# Fitting an antibody to a PqqA binding protein

The target is the PqqA binding protein of Kluyvera intermedia: MKDNVIPAFRRGYRMQWEAAQDSHVVLYPEGMAKLNETAVAILELVDGKQDVAAIVATLDARFPDAGGVGDDVKEFLQSAIEQKWIQCREPE

The starting binder is an antibody Fv: VH: QVQLVQSGAEVKKPGASVKVSCKAFGYTFTRYGIHWVRQAPGQGLEWVGWINMLLRITRYAQKFQGRVTMTRDTSISTAYMELSRLRSDDTAVYYCARIRAIFLRSADSWGQGTMVTVSS VL: DIQMTQSPSSVSASVGDRVTIACQASQYVGNFLNWYQQRPGKAPQLLIYAASKLQSGVPSRFSGSGSGTDFTLTINSLQPEDFATYYCQQTLASTVTFGGGTKLEIK

In silico complex, binder last:
């Protein structure tokens, strides 16, 4: 995954808090998926505007004792692409 | 090389508490989380909970809520699980396991297990 | 909690056989599905993560497939050391759950 691609939720997909589930979820046309706290920490930065490098930099700054989370973040984003929750575009 | 070394076997009476330790070697302890998983004799794996060092979050399985506490001491790279108000069906081997790629929560290294026996 | 149902609960097979083990989630788990092998008297070991990705050092005769709620572990050309119990695990929800296990016995 290139650092300059820009992840965004696919059309009809979004993340929100669901009080009935006591959890954040990804909503999609046929249902929802519960999210653990680490998935939420990454997906809340997926805004269709910032690239992977910016997302990684934000999380590195938030968790300076982690010693760099870039590989973990990219692994998760790749999984979310495979599940069709998000898509990436290249910058113009 | 990644290694998790657990404390030794425990024998407890019903109503007591047990605290199992899990000392980590060969990686930066604060970059990963720890699952705690138990296995009663002849039974399958049962998730007890996890502690995420990065997000400073703990989560417990519903059946253990109110009886389990997961803690850590980062100065000695050690995680702990304490289970209180023990009963005979808490008899099990208790494992700690490192959470690989902490955002996907796979367990790529496991401790040797700690047998906890609860009997009167 | 998300229930993980494995089938069969046990299977007997011969060396060289192809074996498949199924895992079904009660709710959508995407590809946040891991497979573990536990040999008798040993701690579990990670085989497959993210539904289909082979852990380093795991023989290529192991493979995982599926997404969403239905998953399969396949062992091609079964070997004597594959005698073990196999567990699926979902990690999408904040409460993690394992399947009940499938015991594989070698004839």
């Amino acid at each position: 995954m290139k650092d300059n691609v820009i992840p965004a939720f696919r059309r009809g997909y979004r993340m929100q808090w669901e009080a009935a589930q006591d959890s954040h979820v990804v909503l999609y046309p046929e249902g929802m998926a519960k999210l653990n706290e680490t998935a939420v920490a990454i997906l809340e930065l997926v805004d269709g505007k910032q690239d992977v490098a910016a997302i990684v930099a934000t999380l590195d700054a938030r968790f300076p004792d982690a010693g760099g989370v870039g590989d973990d973040v990219k692994e998760f984003l790749q999984s979310a692409i495979e599940q069709k929750w998000i898509q990436c575009r290249e910058p113009e | 090389q990644v290694q998790l070394v657990q404390s030794g076997a425990e024998v407890k009476k019903p109503g007591a508490s047990v605290k199992v330790s899990c000392k980590a070697f060969g990686y930066t302890f604060t970059r990963y989380g720890i699952h705690w998983v138990r296995q009663a004799p002849g039974q399958g794996l049962e998730w007890v909970g996890w502690i995420n060092m990065l997000l400073r979050i703990t989560r417990y399985a519903q059946k253990f809520q109110g009886r389990v506490t997961m803690t850590r001491d980062t100065s000695i790279s050690t995680a702990y699980m304490e289970l209180s108000r023990l009963r005979s069906d808490d008899t099990a081997v208790y494992y700690c396991a490192r959470i690989r790629a902490i955002f996907l929560r796979s367990a790529d290294s496991w401790g040797q297990g700690t047998m906890v026996t609860v009997s009167s | 909690d998300i229930q993980m149902t494995q089938s069969p609960s046990s299977v007997s097979a011969s060396v060289g056989d192809r074996v498949t083990i199924a895992c079904q989630a009660s709710q959508y788990v995407g590809n946040f599905l891991n497979w573990y092998q536990q040999r008798p008297g040993k701690a579990p070991q990670l085989l497959i993560y993210a539904a289909s990705k082979l852990q380093s050092g795991v023989p290529s005769r192991f493979s995982g497939s599926g997404s969403g709620t239905d998953f399969t572990l396949t062992i091609n050309s079964l070997q004597p050391e594959d005698f073990a119990t196999y567990y699926c695990q979902q990690t999408l929800a904040s409460t993690v759950t394992f399947g009940g296990g499938t015991k594989l016995e070698i004839k």

The site takes in Ala33 to Asn36, a helix bearing Glu37 to Ile42, a loop around Phe63 to Gly68, and an acid-rich helix from Val69 to Gln83, with Trp85 just beyond. Numbering is sequential along each chain. Swaps are always in the antibody, and other residues are the target's unless marked heavy-chain or light-chain. All structures and binding effects here are computed estimates that experiments would have to confirm.

## The heavy-chain CDR3 and its neighbors

Do heavy-chain Leu104Ser and Arg105Phe, with light-chain Gln55His, leave binding intact? The leucine rests on Glu75 and Phe76, the arginine on Asn36, and the glutamine has no steady partner.

Yes, predicted binding is essentially untouched, and the start remains the current lead. Phenylalanine covers Asn36 and Thr38 while serine only grazes Glu75, suggesting the leucine is dispensable.

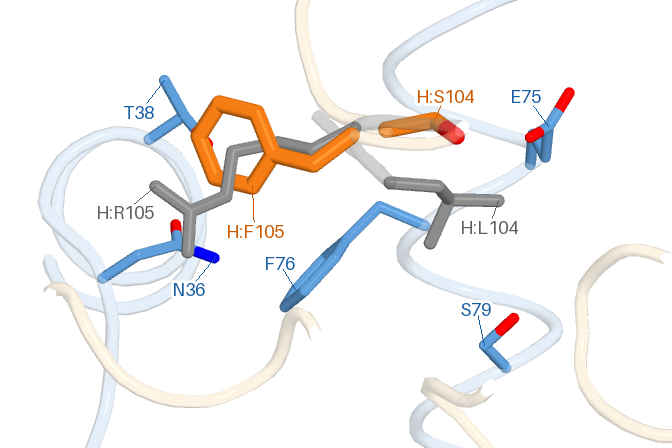
Heavy-chain Arg105Phe and Leu104Ser, old side chains gray and new ones orange, with target residues including Asn36, Thr38 and Glu75 in blue. Throughout, dashed lines are the polar contacts of just the one model drawn; the text counts only contacts that most of the models share.

Which way, if any, do heavy-chain Ile57Arg, Leu104Arg and Arg105Tyr, with light-chain Asn31Thr, move binding? The old heavy-chain residues touch Glu37, Glu75, Phe76 and Asn36; the asparagine hydrogen-bonds to Ser79, Glu82 and Gln83.

Downward, in the prediction. Heavy-chain Arg104 bonds to Ser79 and the tyrosine to Thr38, but threonine keeps only Gln83, perhaps being too short for the asparagine's network.

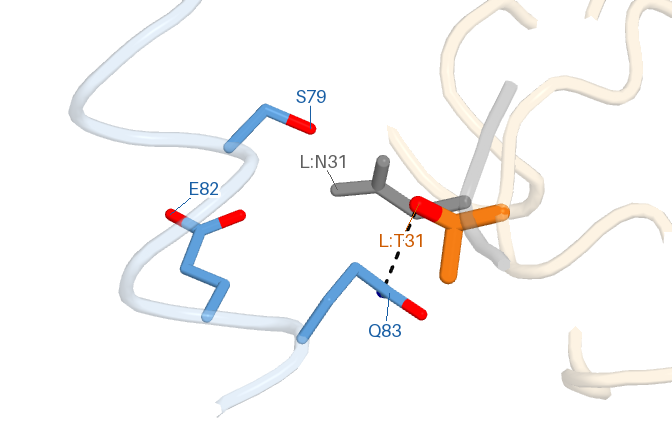
Light-chain Asn31Thr beside target Ser79, Glu82 and Gln83.

Are heavy-chain Phe103Leu and Arg105Gln, with light-chain Gln27Tyr, affinity-enhancing, affinity-reducing or neutral? The phenylalanine lies against Thr38, Ile42, Asp72 and Phe76, the arginine meets Asn36, and the light-chain glutamine brushes Lys34.

Slightly affinity-reducing, as modelled. Tyrosine reaches Met32 and Lys34, while leucine touches Asp72, Glu75 and Phe76, probably bridging the two helices less well than the ring.

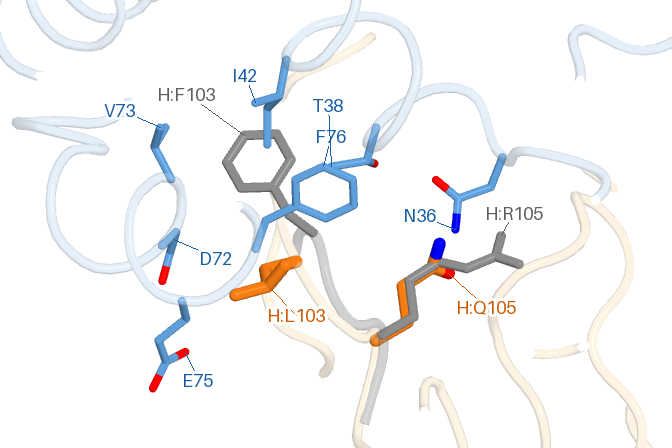
Heavy-chain Phe103Leu and Arg105Gln with target Asn36, Ile42, Asp72 and Phe76.

Is the binder improved by heavy-chain Ile57Thr, Leu104Ser and Arg105Leu? The isoleucine touches Glu37, the leucine Glu75 and Phe76, and the arginine Asn36.

It appears not; predicted binding hardly changes. Threonine adds a hydrogen bond to Glu37, the new leucine keeps Asn36, and serine loses contact, so gains and losses may cancel.

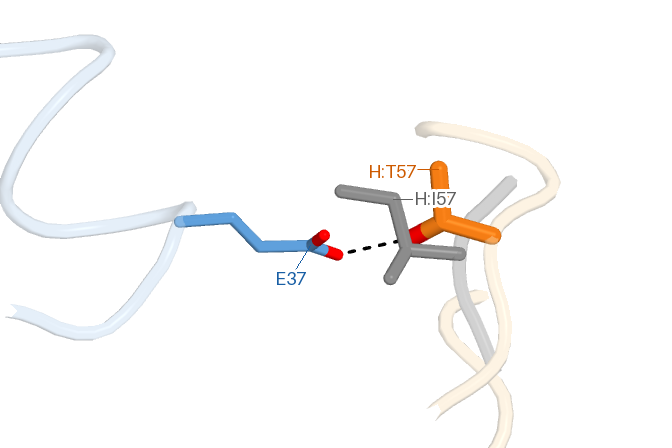
Heavy-chain Ile57Thr beside target Glu37.

## Around Phe76 and Gln83

Does binding survive heavy-chain Phe103Ser with light-chain Gly30Gln and Asn31Leu? The phenylalanine spans both helices, the glycine grazes Gln83, and the asparagine bonds to Ser79, Glu82 and Gln83.

Not intact; predicted binding is impaired. Serine bonds to Ala39's backbone and glutamine to Gln83, but serine misses Ile42 and Asp72, and leucine's side chain cannot hydrogen-bond. Either loss could be responsible.

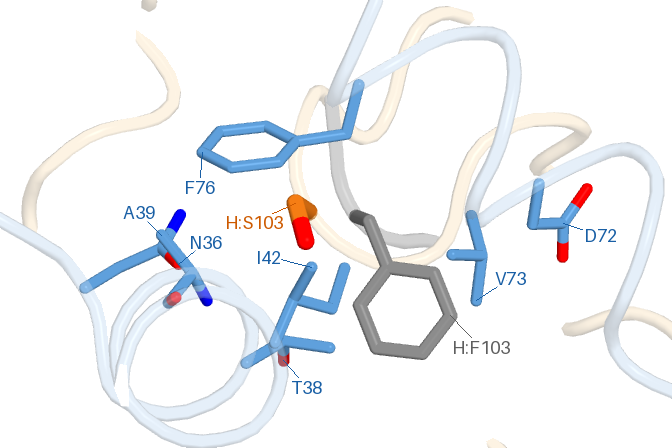
Heavy-chain Phe103Ser among target Thr38, Ala39, Ile42 and Phe76.

Where do heavy-chain Asn52Tyr and light-chain Gly30Ser and Asn31Gln take binding? The first two originals only skim Thr38 and Gln83, while the third holds Ser79, Glu82 and Gln83.

Steeply downward, by computation. No reliable bound arrangement emerges, so contacts cannot explain the fall.

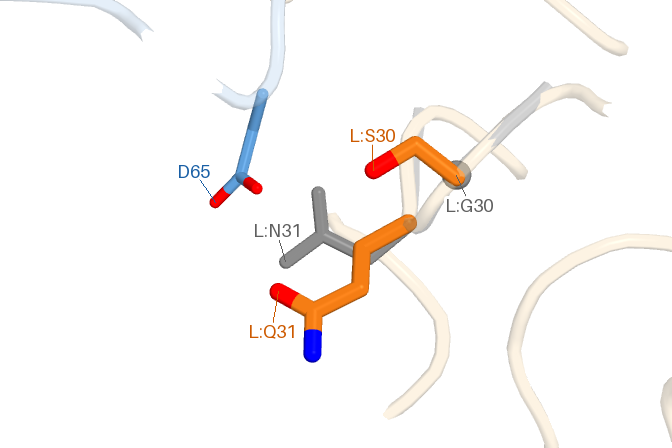
Light-chain Asn31Gln and Gly30Ser with target Asp65, the old binder overlaid on the new pose.

How should a variant with heavy-chain Trp50Tyr and Phe103Tyr plus light-chain Phe32Leu and Leu92Asn be classed? The tryptophan brushes Glu37 and Thr38, and heavy-chain Phe103 spans the helices. Light-chain Phe32 touches Phe76, Gln83 and Trp85, and the old leucine Asn36 and Trp85.

As affinity-reducing, in the model. Heavy-chain Tyr50 bonds to Glu37 and the asparagine to Lys34's backbone, but heavy-chain Tyr103 leaves Ile42 and both light-chain positions release Trp85. Lost hydrophobic contact plausibly outweighs the new bonds.

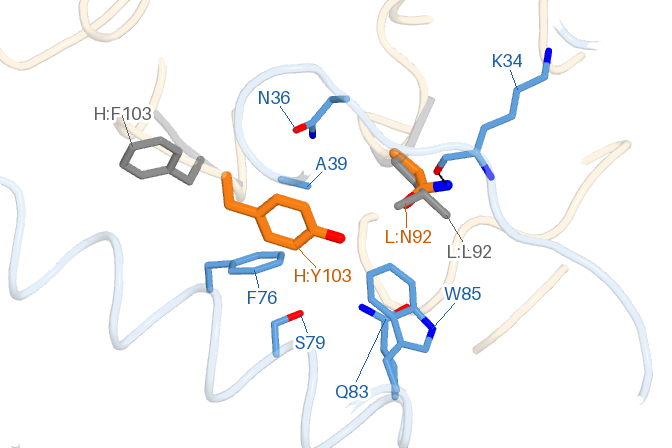
Heavy-chain Phe103Tyr and light-chain Leu92Asn with target Lys34, Asn36, Phe76 and Trp85.

## The Phe63 patch and the Asn36 edge

Do heavy-chain Leu55Phe, Ala101Arg and Ile102Leu improve the binder? The old leucine touches Glu37, Thr38 and Phe63; the other two make glancing contacts around Asp72.

It appears so: predicted binding strengthens, and this variant becomes the current lead. Phenylalanine covers Thr38, Ala41 and Phe63, arginine forms a salt bridge with Glu75, and the new leucine's backbone bonds to Asp72. Any of these may contribute.

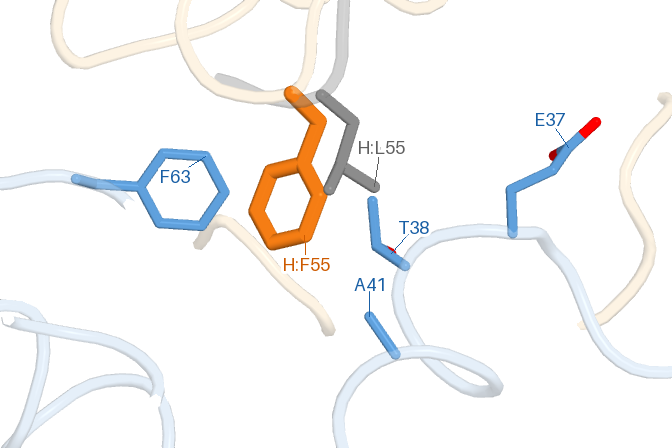
Heavy-chain Leu55Phe with target Glu37, Thr38, Ala41 and Phe63.

Is binding preserved after heavy-chain Leu54Pro, Phe55Leu and Leu102Ile? The first leucine rests on Phe63 and Ala66, the phenylalanine on Thr38, Ala41 and Phe63, and the second leucine on Asp72.

No, it is predicted to weaken. Proline keeps only Ala66, the new leucine misses Ala41, and isoleucine lacks the backbone bond to Asp72. Thinner cover of the hydrophobic patch is a possible cause.

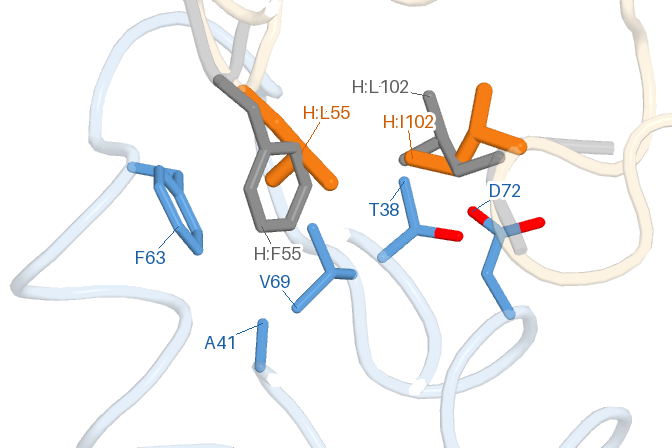
Heavy-chain Phe55Leu and Leu102Ile with target Ala41, Phe63 and Asp72.

In what direction do heavy-chain Asn52Ser, Leu54Pro and Leu102Ile move binding? The asparagine skims Thr38, and the leucines touch Phe63, Ala66 and Asp72.

In neither; predicted binding stays about level, and the current lead stands. Serine has no steady partner, while proline and isoleucine behave as before. That points to the loss of heavy-chain Phe55 in the previous variant, although its Ala41 contact disappears here too.

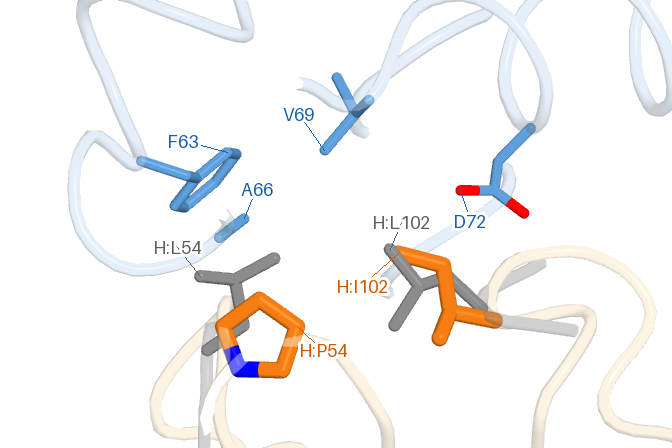
Heavy-chain Leu102Ile and Leu54Pro with target Phe63, Ala66, Val69 and Asp72.

Does heavy-chain Arg105Thr, with light-chain Thr91Ile and Ala93Tyr, enhance affinity, reduce it or neither? The arginine touches Asn36, the light-chain threonine's backbone bonds to it, and the alanine grazes it and Lys34.

The variant probably reduces predicted affinity. The backbone bond survives and tyrosine reaches Ala33 and Leu35, but heavy-chain Arg31 loses bonds to Ala66, Gly68 and Asp72 while gaining Asp65, perhaps reflecting a shifted fit.

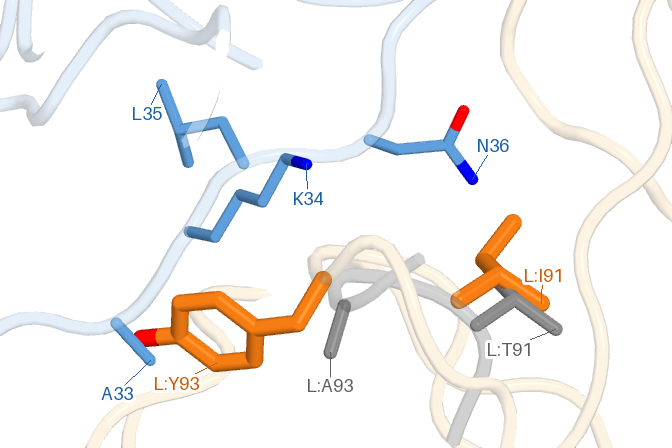
Light-chain Ala93Tyr and Thr91Ile along target Ala33 to Asn36.

## Along Asp72 and Glu75

Is the binder better with heavy-chain Arg101Gly, Leu102Ile, Leu104Ser and Arg105Met? In order, the old residues pair with Glu75, hold Asp72, touch Glu75 and touch Asn36.

It appears so in the prediction, and all four swaps enter the current lead. Isoleucine adds Val69, while the other three make little contact. Heavy-chain Arg100 takes over the Glu75 salt bridge, which may explain why its neighbor's charge is expendable.

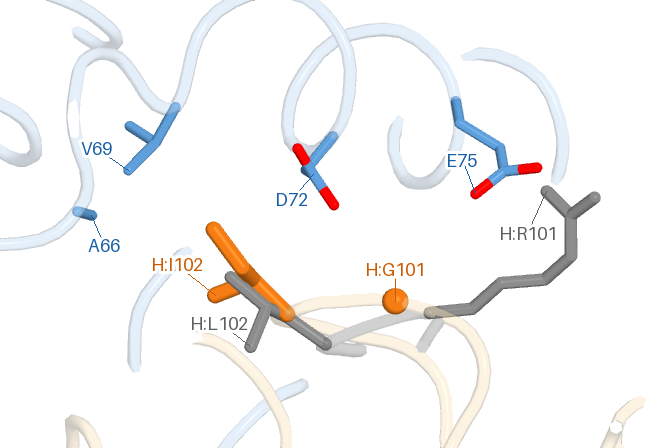
Heavy-chain Leu102Ile and Arg101Gly with target Val69, Asp72 and Glu75.

Do heavy-chain Ile57Leu, Ile99Thr and Ile102Arg leave binding intact? The first isoleucine touches Glu37, the second nothing steadily, and the third Val69 and Asp72.

Yes, and predicted binding improves, making this the current lead. Leucine and threonine add no contacts, but arginine keeps the old ones, forms a salt bridge with Asp72 and bonds to the backbone of Ala66 and Gly68. Its long stem and charged tip likely suit this acidic spot, though no variant isolates it.

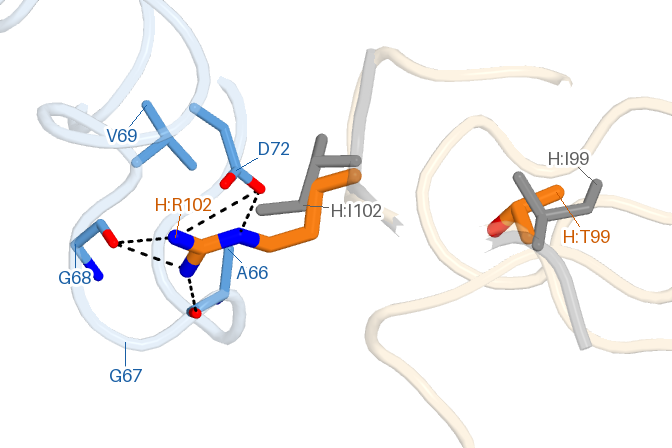
Heavy-chain Ile102Arg and Ile99Thr with target Ala66, Gly68, Val69 and Asp72.

Which way does binding go with heavy-chain Leu54Ala, Phe55Leu and Arg102Ile? The first two originals cover the Phe63 patch, and the arginine links Ala66, Gly68 and Asp72.

Downward, as computed. Alanine misses Phe63, leucine misses Ala41, and isoleucine lacks arginine's side-chain bonds. Heavy-chain Arg31 picks up Gly68 and Asp72, apparently without making up the difference.

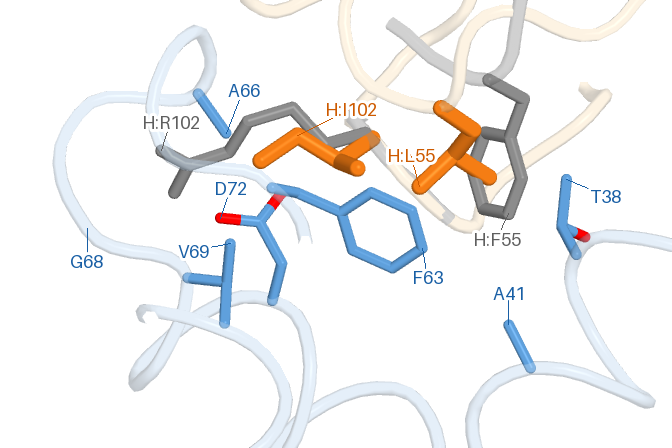
Heavy-chain Arg102Ile and Phe55Leu with target Ala41, Phe63, Gly68 and Asp72.

Are heavy-chain Asn52Ser, Phe55Leu, Gly101Ser and Arg102Ile enhancing, reducing or neutral? The asparagine and glycine brush Thr38 and Asp72, the phenylalanine covers the Phe63 patch, and the arginine holds Ala66, Gly68 and Asp72.

Affinity-reducing, in the model. Heavy-chain Ser101 bonds to Glu75, but the ring and the arginine are again missing, the likeliest shared cause.

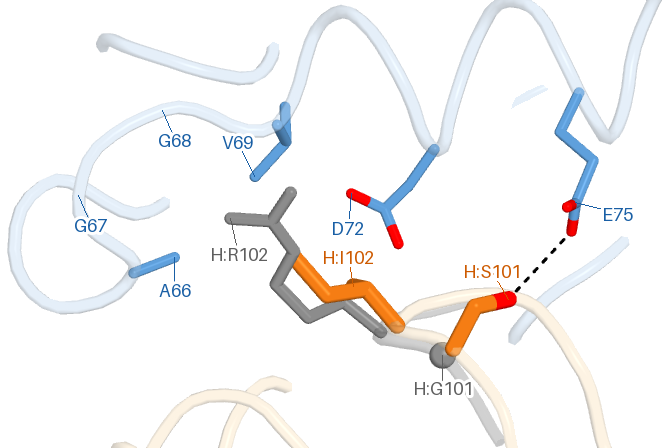
Heavy-chain Arg102Ile and Gly101Ser with target Ala66, Gly68, Asp72 and Glu75.

Is the binder improved by heavy-chain Arg100Lys with light-chain Phe32Gln, Tyr49Arg and Ser94Lys? The arginine pairs with Glu75, which the tyrosine grazes; the phenylalanine touches Ala39, Phe76 and Trp85; the serine bonds to Glu37.

It appears not; predicted binding worsens greatly. Heavy-chain Lys100 and light-chain Arg49 both pair with Glu75, and light-chain Lys94 reaches Asp22's backbone. Glutamine bonds to Ser79 but abandons the aromatic cluster, plausibly the costliest change.

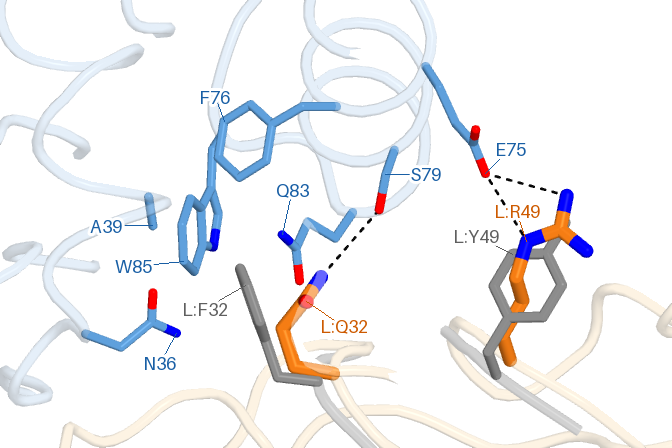
Light-chain Phe32Gln and Tyr49Arg with target Glu75, Phe76, Ser79 and Trp85.

## The whole interface

The best design, predicted to bind far better than the start, carries heavy-chain Leu55Phe, Ile57Leu, Ile99Thr, Ala101Gly, Ile102Arg, Leu104Ser and Arg105Met: VH: QVQLVQSGAEVKKPGASVKVSCKAFGYTFTRYGIHWVRQAPGQGLEWVGWINMLFRLTRYAQKFQGRVTMTRDTSISTAYMELSRLRSDDTAVYYCARTRGRFSMSADSWGQGTMVTVSS VL: DIQMTQSPSSVSASVGDRVTIACQASQYVGNFLNWYQQRPGKAPQLLIYAASKLQSGVPSRFSGSGSGTDFTLTINSLQPEDFATYYCQQTLASTVTFGGGTKLEIK

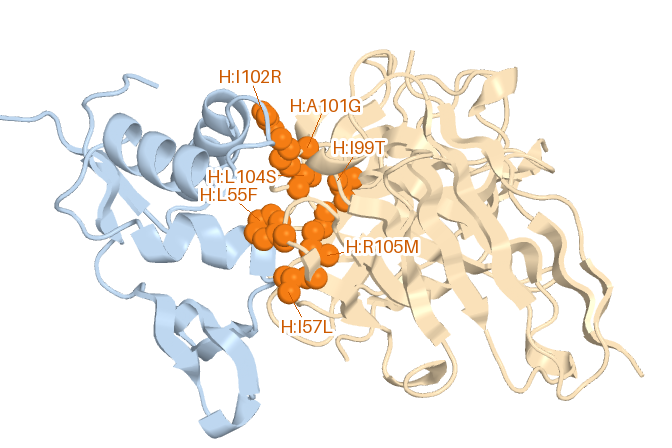
The final complex, target pale blue and binder pale orange, with side chains that differ from the start as orange spheres.

What does this target want? Swaps come in groups, so individual roles are inferred. The predictions favor phenylalanine at heavy-chain 55 against Phe63, at heavy-chain 103 between the helices, and at light-chain 32 against Phe76 and Trp85. They also favor heavy-chain Arg102 and Arg100 facing Asp72 and Glu75, light-chain Asn31 bonding to Ser79 and Gln83, and the backbone of light-chain 91 and 92 holding Asn36.

Heavy-chain 104 can be small, and heavy-chain 105 accepts several hydrophobic side chains. The predictions disfavor replacing any of the three phenylalanines, heavy-chain Arg102 or light-chain Asn31, even when new polar contacts appear in exchange.